Shaping a minibinder against an archaeal VapC9 protein

How do you cover a greasy patch of protein surface when polar groups crowd its edges? That is the problem posed by this site on an archaeal VapC9 PIN-like domain-containing protein. Leucines, valines and an alanine lie among arginines, aspartates and amides, and any polar group that a binder shields from water pays a price unless it finds a new partner.

Here is the target: MDLIIDACGWTAAVDASVNLDHALLPLVGRPTWLVPEGVREELSAIDLQRRGLLLALLDQRATVVEAPEAGLHPDDHIVDLAVQRRAATLTVDRGLKGRLIQAGCPVIEVVDGHRLRRIDP

And here is the starting design, a minibinder of 94 residues: SREAEERAYQGILAAIKRIIAERPENAFEQLSRAIGEQLGGFRDGDAIMRVFRRNMAYLRARRAEARAAGDAEQEEFVSDLMTDHILAFIQLLN

Predicted starting complex, target first:
Amino acid sequence: MDLIIDACGWTAAVDASVNLDHALLPLVGRPTWLVPEGVREELSAIDLQRRGLLLALLDQRATVVEAPEAGLHPDDHIVDLAVQRRAATLTVDRGLKGRLIQAGCPVIEVVDGHRLRRIDP
Amino acid sequence: SREAEERAYQGILAAIKRIIAERPENAFEQLSRAIGEQLGGFRDGDAIMRVFRRNMAYLRARRAEARAAGDAEQEEFVSDLMTDHILAFIQLLN
């Protein structure tokens, strides 16, 4: 199953997990990581404070997906991509979570600041 | 110091070489332990990142060799170990 990355969800999951691949394995297996281009731009700003390690991980594991049209909000791009790919999305945004569940897409979230949980529609 | 930085680089590199040779099921735990043992006392983030970049360059070269040889299993193992290496440094610097 593919996994779409939201910037704040990614950062929270990386900070919460000792081994992110092991934490994700029971939830989504070994996914292809999909990063909307607007999310990559957000991560670039965050990564200035993290010495480039978040981008290094992104570049190692993920495919950047161009927005289908100029000016598309990253959240709208995430929902469109999740439906198109039948993908799970890693996010901590309650609004985006609700939209994804209503669209029939699973969500991965950080709980208690230290573990991952899958929520199915 | 530069001497301590060089020792840390070499200690982590030795662990990487052993992990690639043995392909253990607990590679992440072994790598994380080596990183923590060698760098856990460092306070200089620039030194930590120089060690990271040197060991990452070694891993990148090993992945390129496996790709050129058509060794898909080795390429995948080294790719996963590169991910583990990045994750371990993120945790070290948190």
């Amino acid at each position: 199953m593919d996994l779409i990355i939201d910037a704040c969800g990614w950062t929270a999951a990386v900070d919460a997990s000792v081994n992110l691949d092991h934490a994700l394995l029971p939830l989504v297996g070994r996914p292809t990581w999909l990063v909307p281009e607007g999310v990559r731009e957000e991560l670039s700003a965050i990564d200035l404070q993290r010495r480039g390690l978040l981008l290094a991980l992104l570049d190692q594991r993920a495919t950047v997906v161009e927005a289908p049209e100029a000016g598309l909000h990253p959240d709208d791009h995430i929902v469109d991509l999740a439906v198109q790919r039948r993908a799970a999305t890693l996010t901590v945004d309650r609004g985006l979570k609700g939209r994804l569940i209503q669209a029939g897409c699973p969500v991965i979230e950080v709980v208690d600041g230290h573990r991952l949980r899958r929520i199915d529609p | 110091s530069r001497e301590a930085e060089e020792r840390a680089y070499q200690g982590i590199l030795a662990a990487i070489k052993r992990i690639i040779a043995e392909r253990p099921e607990n590679a992440f735990e072994q790598l994380s332990r080596a990183i923590g043992e060698q760098l856990g006392g460092f306070r200089d983030g620039d030194a930590i990142m120089r060690v990271f970049r040197r060991n990452m360059a070694y891993l990148r070269a090993r992945r390129a060799e496996a790709r050129a040889a058509g060794d898909a299993e080795q390429e995948e193992f080294v790719s996963d170990l590169m991910t583990d290496h990045i994750l371990a440094f993120i945790q070290l610097l948190n």

All the structures and binding outcomes here are computed, and none is measured in an experiment.

At the start, the binder's fourth helix supplies most of the interface, laying I86, L87, F89 and I90 against a patch that includes the target's V14, L20, L53, A56 and L57. The third helix reaches the target's R51, L53 and Q60, and the second contributes F28. Each candidate makes one swap in the best design so far.

We begin with I86V. According to the prediction, it makes the binder far worse at holding the target. The isoleucine, on the fourth helix, nestles among the target's L53, A56, L57 and Q60, whereas with valine the binder cannot be placed reliably at all. Valine is only one carbon smaller, which suggests that this spot has to be filled closely.

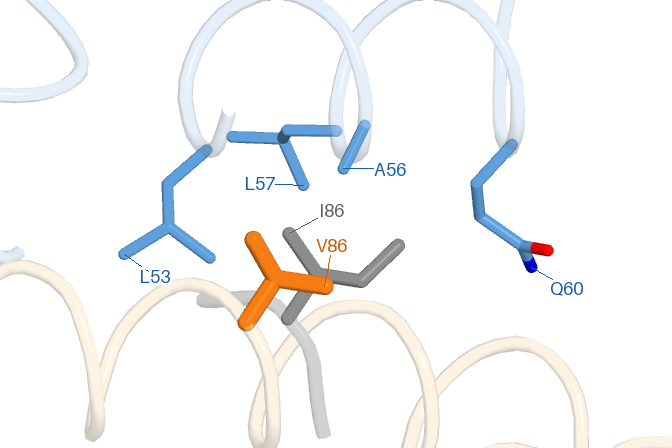
The I86V swap beside target L53, A56, L57 and Q60, with the old side chain in gray, the new one in orange and the target's residues in blue. Each close-up shows one of several predicted models, with close polar atoms joined by dashes; some don't hold up in repeat predictions, and the text doesn't count them.

Next comes M82I, and its predicted consequence for complex formation is essentially nil. Methionine rests against the target's Q60, and isoleucine does the same. Nearby, binder T83 gains a hydrogen bond to that glutamine while binder L87 loses touch with target L20. Either nonpolar side chain seems adequate, and methionine stays.

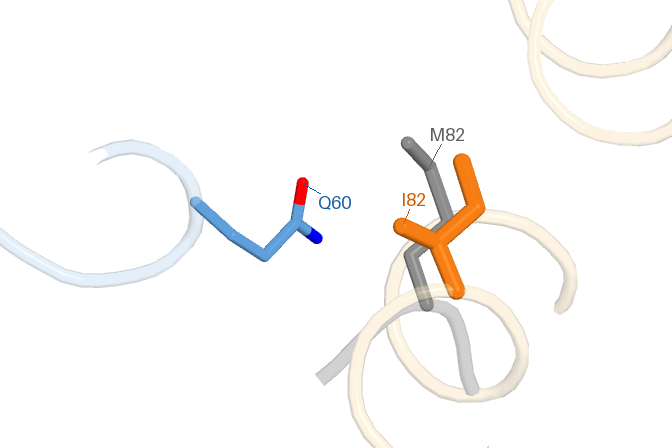
The M82I swap next to the target's Q60.

The candidate M82D is classed as strongly affinity-reducing in the prediction. Where methionine leans on target Q60, aspartate leaves us with no trustworthy arrangement of the complex to inspect. Since isoleucine is tolerated, a reasonable inference is that a short, charged group gives too little nonpolar cover and is costly to take out of water.

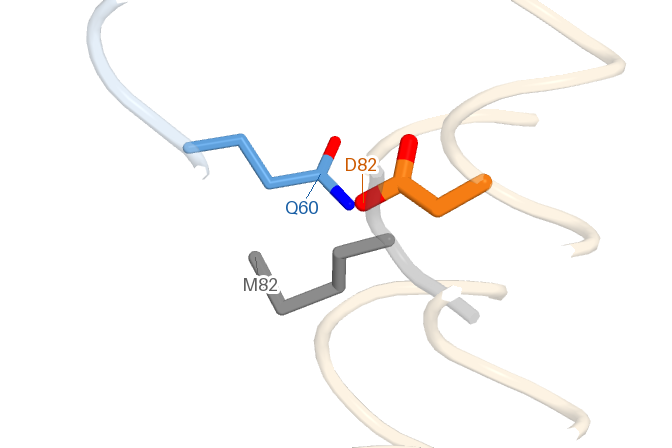
Aspartate replacing methionine in M82D, with target Q60.

Taken alone, the R63K variant is expected to bind about as tightly as the best design so far. Arginine, on the third helix, donates a hydrogen bond to target Q60. Lysine keeps the charge but finds no lasting partner on the target, so that bond appears to be worth little. We stay with the starting design.

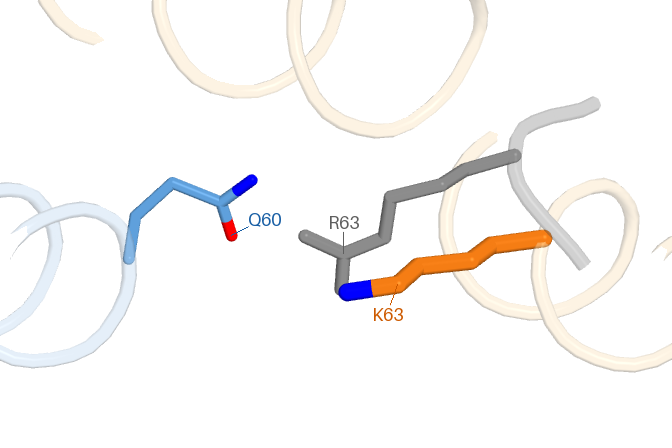
The R63K swap, shown with target Q60.

According to the prediction, F28W makes the binder better at holding the target. Phenylalanine on the second helix touches the target's V18 and N19, and the larger tryptophan lies against N19 and H22. Its broad ring may suit this partly polar rim. The fourth helix adjusts too: binder S79 and T83 gain hydrogen bonds to target Q60, and binder D84 is no longer close to the like charge of target D21. The benefit may therefore be partly indirect. We carry W28 forward.

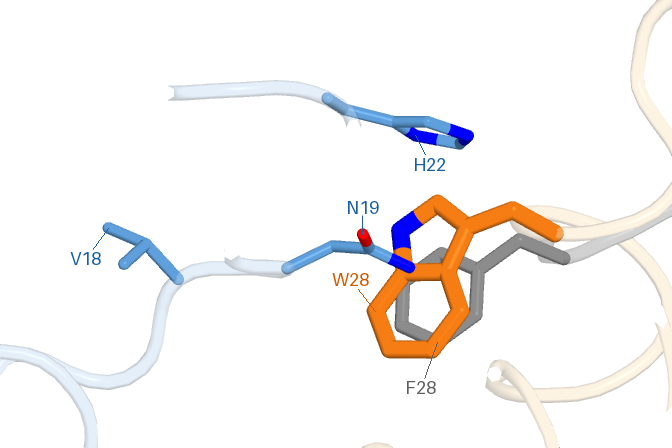
The F28W swap with the target's V18, N19 and H22.

Now take L87Q, whose computed consequence for complex formation is a gain. Leucine on the fourth helix touches the target's N19 and L57. Glutamine preserves those contacts and adds hydrogen bonds to N19 and to the backbone of target L20. An amide probably fits because it can satisfy polar groups that leucine can only sit beside. Farther along, binder N94 picks up a hydrogen bond to target R50. Q87 joins W28 in the best design so far.

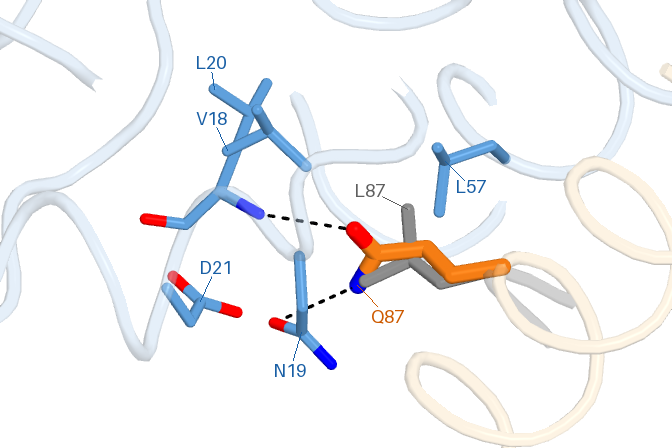
The L87Q swap amid target V18, N19, L20, D21 and L57.

The candidate I90Y falls in the affinity-neutral class, as modelled. Isoleucine sits against the target's V14, L53 and L57. Tyrosine gives up L57, extends to target D15, R50 and L54, and forms hydrogen bonds with D15 and R50. Meanwhile, hydrogen bonds from binder S79 to target Q60 and from binder Q87 to target N19 disappear. The gains and losses may simply cancel, and we keep isoleucine.

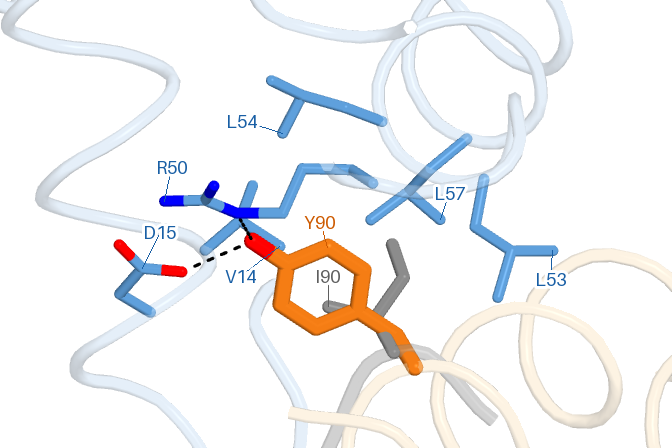
The I90Y swap surrounded by target V14, D15, R50, L53, L54 and L57.

On its own, I86M is predicted to bind less tightly than the best design so far. Methionine meets the same target residues as isoleucine, A56, L57 and Q60, although binder S79 loses a hydrogen bond to Q60. The contacts explain little here. Perhaps a flexible, unbranched chain fills the space less snugly and costs more to hold still.

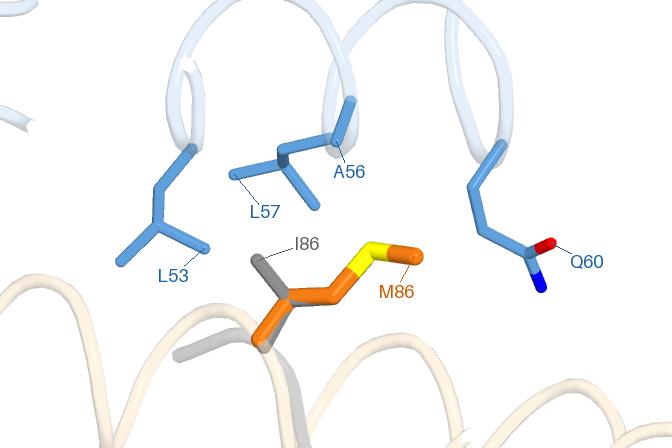
The I86M swap against target L53, A56, L57 and Q60.

By the prediction, T83E leaves the binder far worse at holding the target. Threonine, on the fourth helix, hydrogen-bonds to target Q60 and touches R61. Glutamate makes a salt bridge with that arginine, but it also brings negative charge close to target D21, and binder W28 comes away from target N19 and H22. Repulsion and the disturbed rim plausibly outweigh the new ion pair. When you add a charge, look at all of its neighbours.

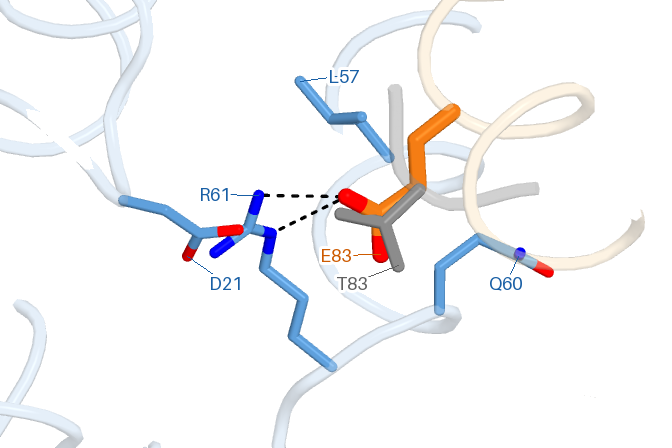
The T83E swap with target D21, L57, Q60 and R61.

For R63L, the modelled effect on complex formation is no real difference. Leucine cannot make arginine's hydrogen bond to target Q60 and has no persistent contact of its own. Binder T83 also loses its bond to that glutamine. Together with the lysine result, this argues that position 63 contributes little. The swap is not kept.

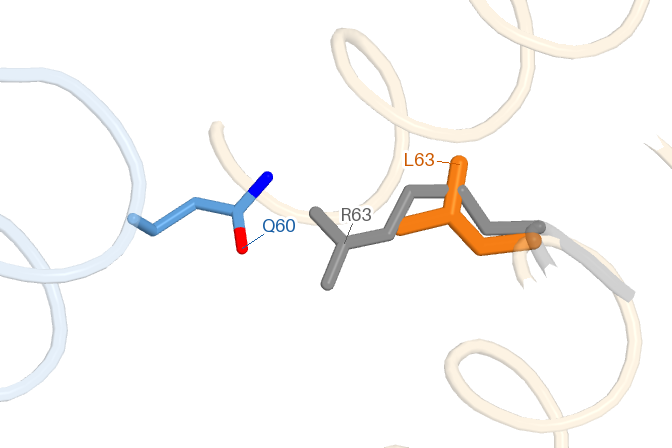
Leucine replacing arginine in R63L, near target Q60.

The prediction classifies the next candidate, L93P, as affinity-neutral. Leucine only grazes the target's R51 and L53, and proline makes no consistent contact. Proline usually disrupts a helix, but this is the very end of the fourth helix, where there is probably little to disrupt. Among other shifts, the salt bridge from binder D46 to target R51 goes, with no evident net cost. Leucine remains.

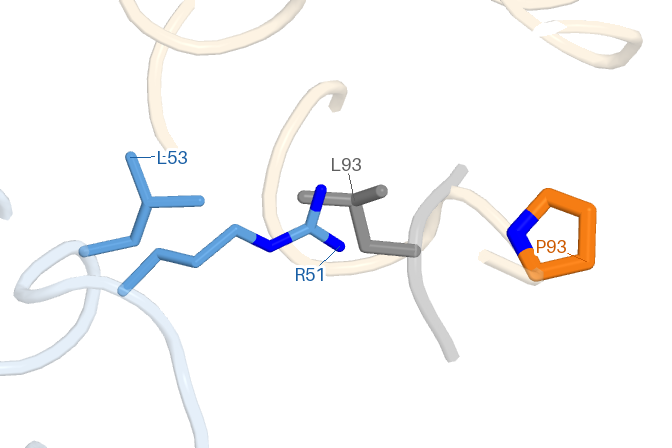
The L93P swap alongside target R51 and L53.

Taken alone, I90P is expected to bind less tightly than the best design so far. Proline still touches the target's V14 and L53 but lacks isoleucine's reach to L57, and hydrogen bonds rearrange around binder Q87, Q91 and N94. This position lies farther inside the helix, where proline's missing backbone NH should matter more. Since tyrosine is tolerated without touching target L57, helix distortion or lost bulk is the likelier cause.

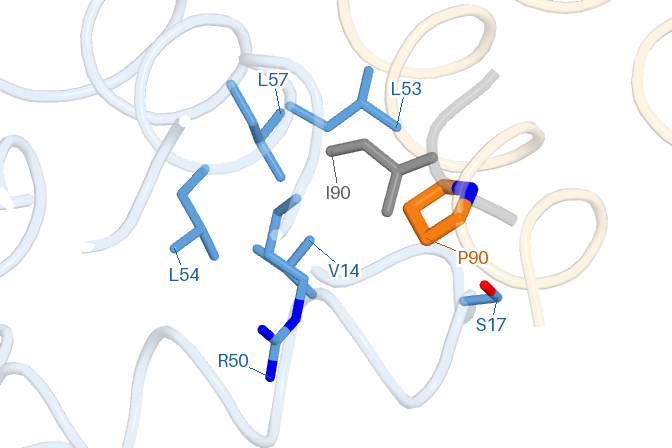
The I90P swap among target V14, S17, R50, L53, L54 and L57.

According to the prediction, W28R makes the binder worse at holding the target. Tryptophan covers the target's N19 and H22, while arginine just brushes N19. Elsewhere, the salt bridge between binder D80 and target R30 is among the losses. Arginine is long, but this rim seems to prefer the broad face of an aromatic ring.

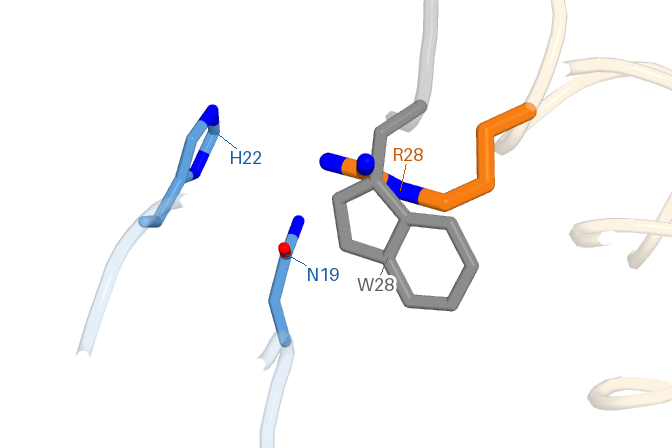
The W28R swap by the target's N19 and H22.

Then there is Q91F, with no appreciable consequence for predicted complex formation. Glutamine, late in the fourth helix, touches target S17 and hydrogen-bonds to its backbone. Phenylalanine gives up the bond and spreads along the target's loop at S17, V18 and N19. It looks like an even trade of polar bonding for surface contact, and glutamine stays.

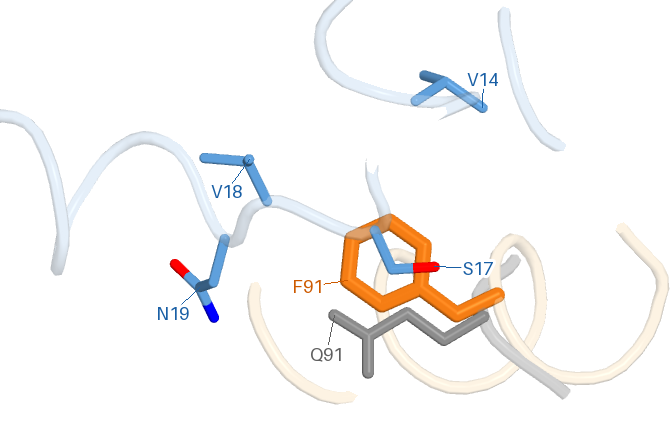
The Q91F swap with target V14, S17, V18 and N19.

The candidate T83F is classed as affinity-enhancing in the computation. Threonine's hydrogen bond to target Q60 goes, and the ring stretches across the target's L20, D21, L57 and R61. Binder D80 also gains a salt bridge to target R61. There are apparent costs: binder D84 is again near target D21, and hydrogen bonds from binder S79 to target Q60 and binder Q87 to target N19 are lost. Covering the leucines with a large, uncharged ring probably more than repays them. We carry F83 forward with W28 and Q87.

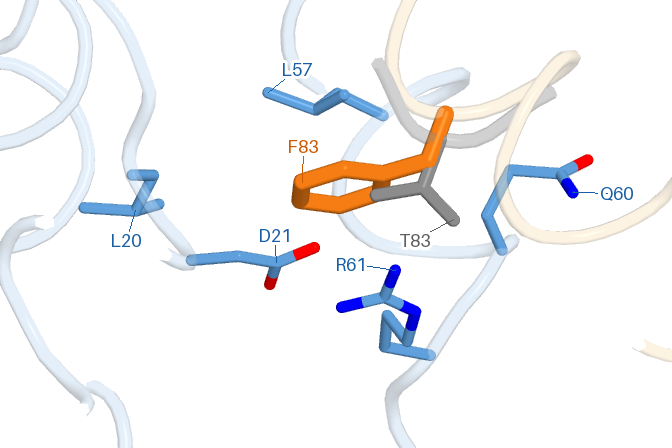
The T83F swap beside target L20, D21, L57, Q60 and R61.

By itself, I86L is predicted to bind about as tightly as this new best design. Leucine retains isoleucine's contacts with target A56 and L57, though not Q60. Recall that valine and methionine both fare worse here, albeit in earlier designs. The spot appears to want a branched side chain of isoleucine's size, with some freedom in where it branches. We keep isoleucine.

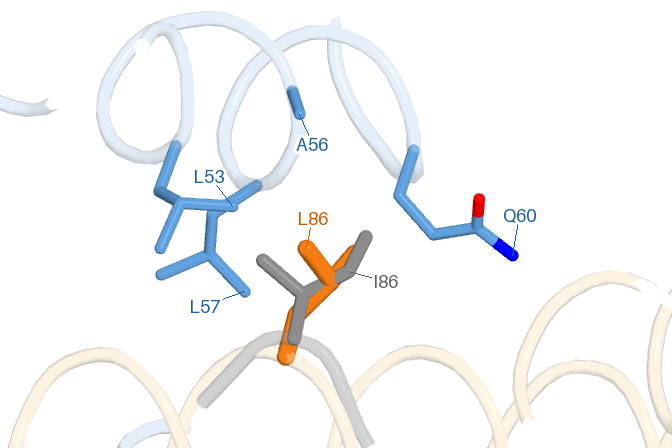
The I86L swap facing target L53, A56, L57 and Q60.

The prediction for Q87F is a binder far worse at holding the target. Phenylalanine touches the target's S17, V18, N19 and L57, but it cannot reproduce glutamine's hydrogen bond to the backbone of target L20. Binder Q91 also loses its bond to the backbone of target V18. Glutamine has now outdone both leucine and phenylalanine, which suggests that the target's backbone needs a polar partner here.

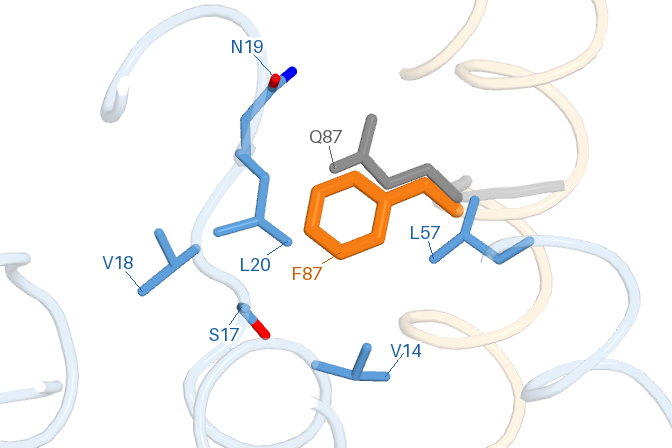
The Q87F swap amid target V14, S17, V18, N19, L20 and L57.

With F83L, the computed consequence for complex formation is a large loss. Leucine keeps the ring's contacts with target L57 and R61 and adds Q60, but it no longer reaches L20 or D21. The salt bridge from binder D80 to target R61 goes too. Being nonpolar is apparently not enough, and the length and flatness of the ring seem to matter.

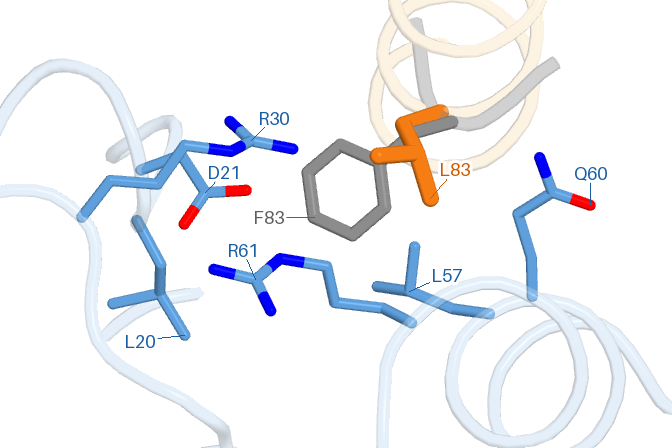
The F83L swap with target L20, D21, R30, L57, Q60 and R61.

The best design overall therefore carries F28W, L87Q and T83F. It is predicted to bind far better than the starting design, and its interface is modelled with confidence.

Here is its sequence: SREAEERAYQGILAAIKRIIAERPENAWEQLSRAIGEQLGGFRDGDAIMRVFRRNMAYLRARRAEARAAGDAEQEEFVSDLMFDHIQAFIQLLN

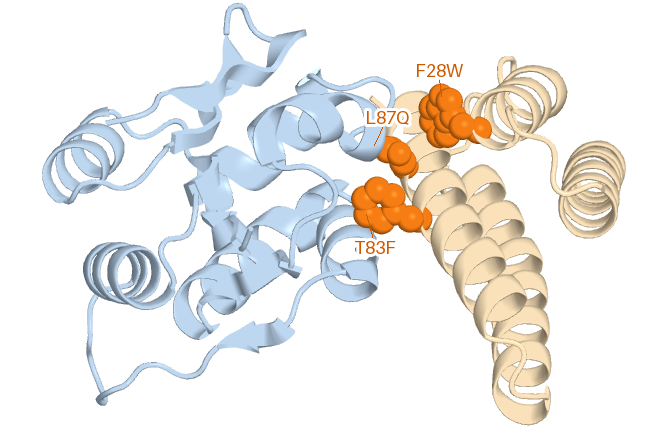
The whole final complex, with the target in pale blue, the binder in pale orange and the side chains changed by F28W, T83F and L87Q as orange spheres.

So what does this target want from a binder? The predictions favor a helix that fits its nonpolar patch closely, with an aromatic ring at binder position 83 reaching target L20 and L57, isoleucine or leucine at 86, and a substantial side chain such as isoleucine or tyrosine at 90. Among these they favor glutamine at 87, where it can hydrogen-bond to the target's backbone. At the edges, they favor tryptophan at binder position 28, against target N19, and a nonpolar residue at 82. Positions 63, 91 and 93 tolerate the swaps tried.

The things to avoid, on the same predictions, are acidic side chains at binder positions 82 and 83, a smaller or unbranched one at 86, and proline within the helix at 90. The rings at 28 and 83 should not give way to arginine and leucine respectively, and position 87 is best kept polar, even when a greasy replacement would touch more of the target.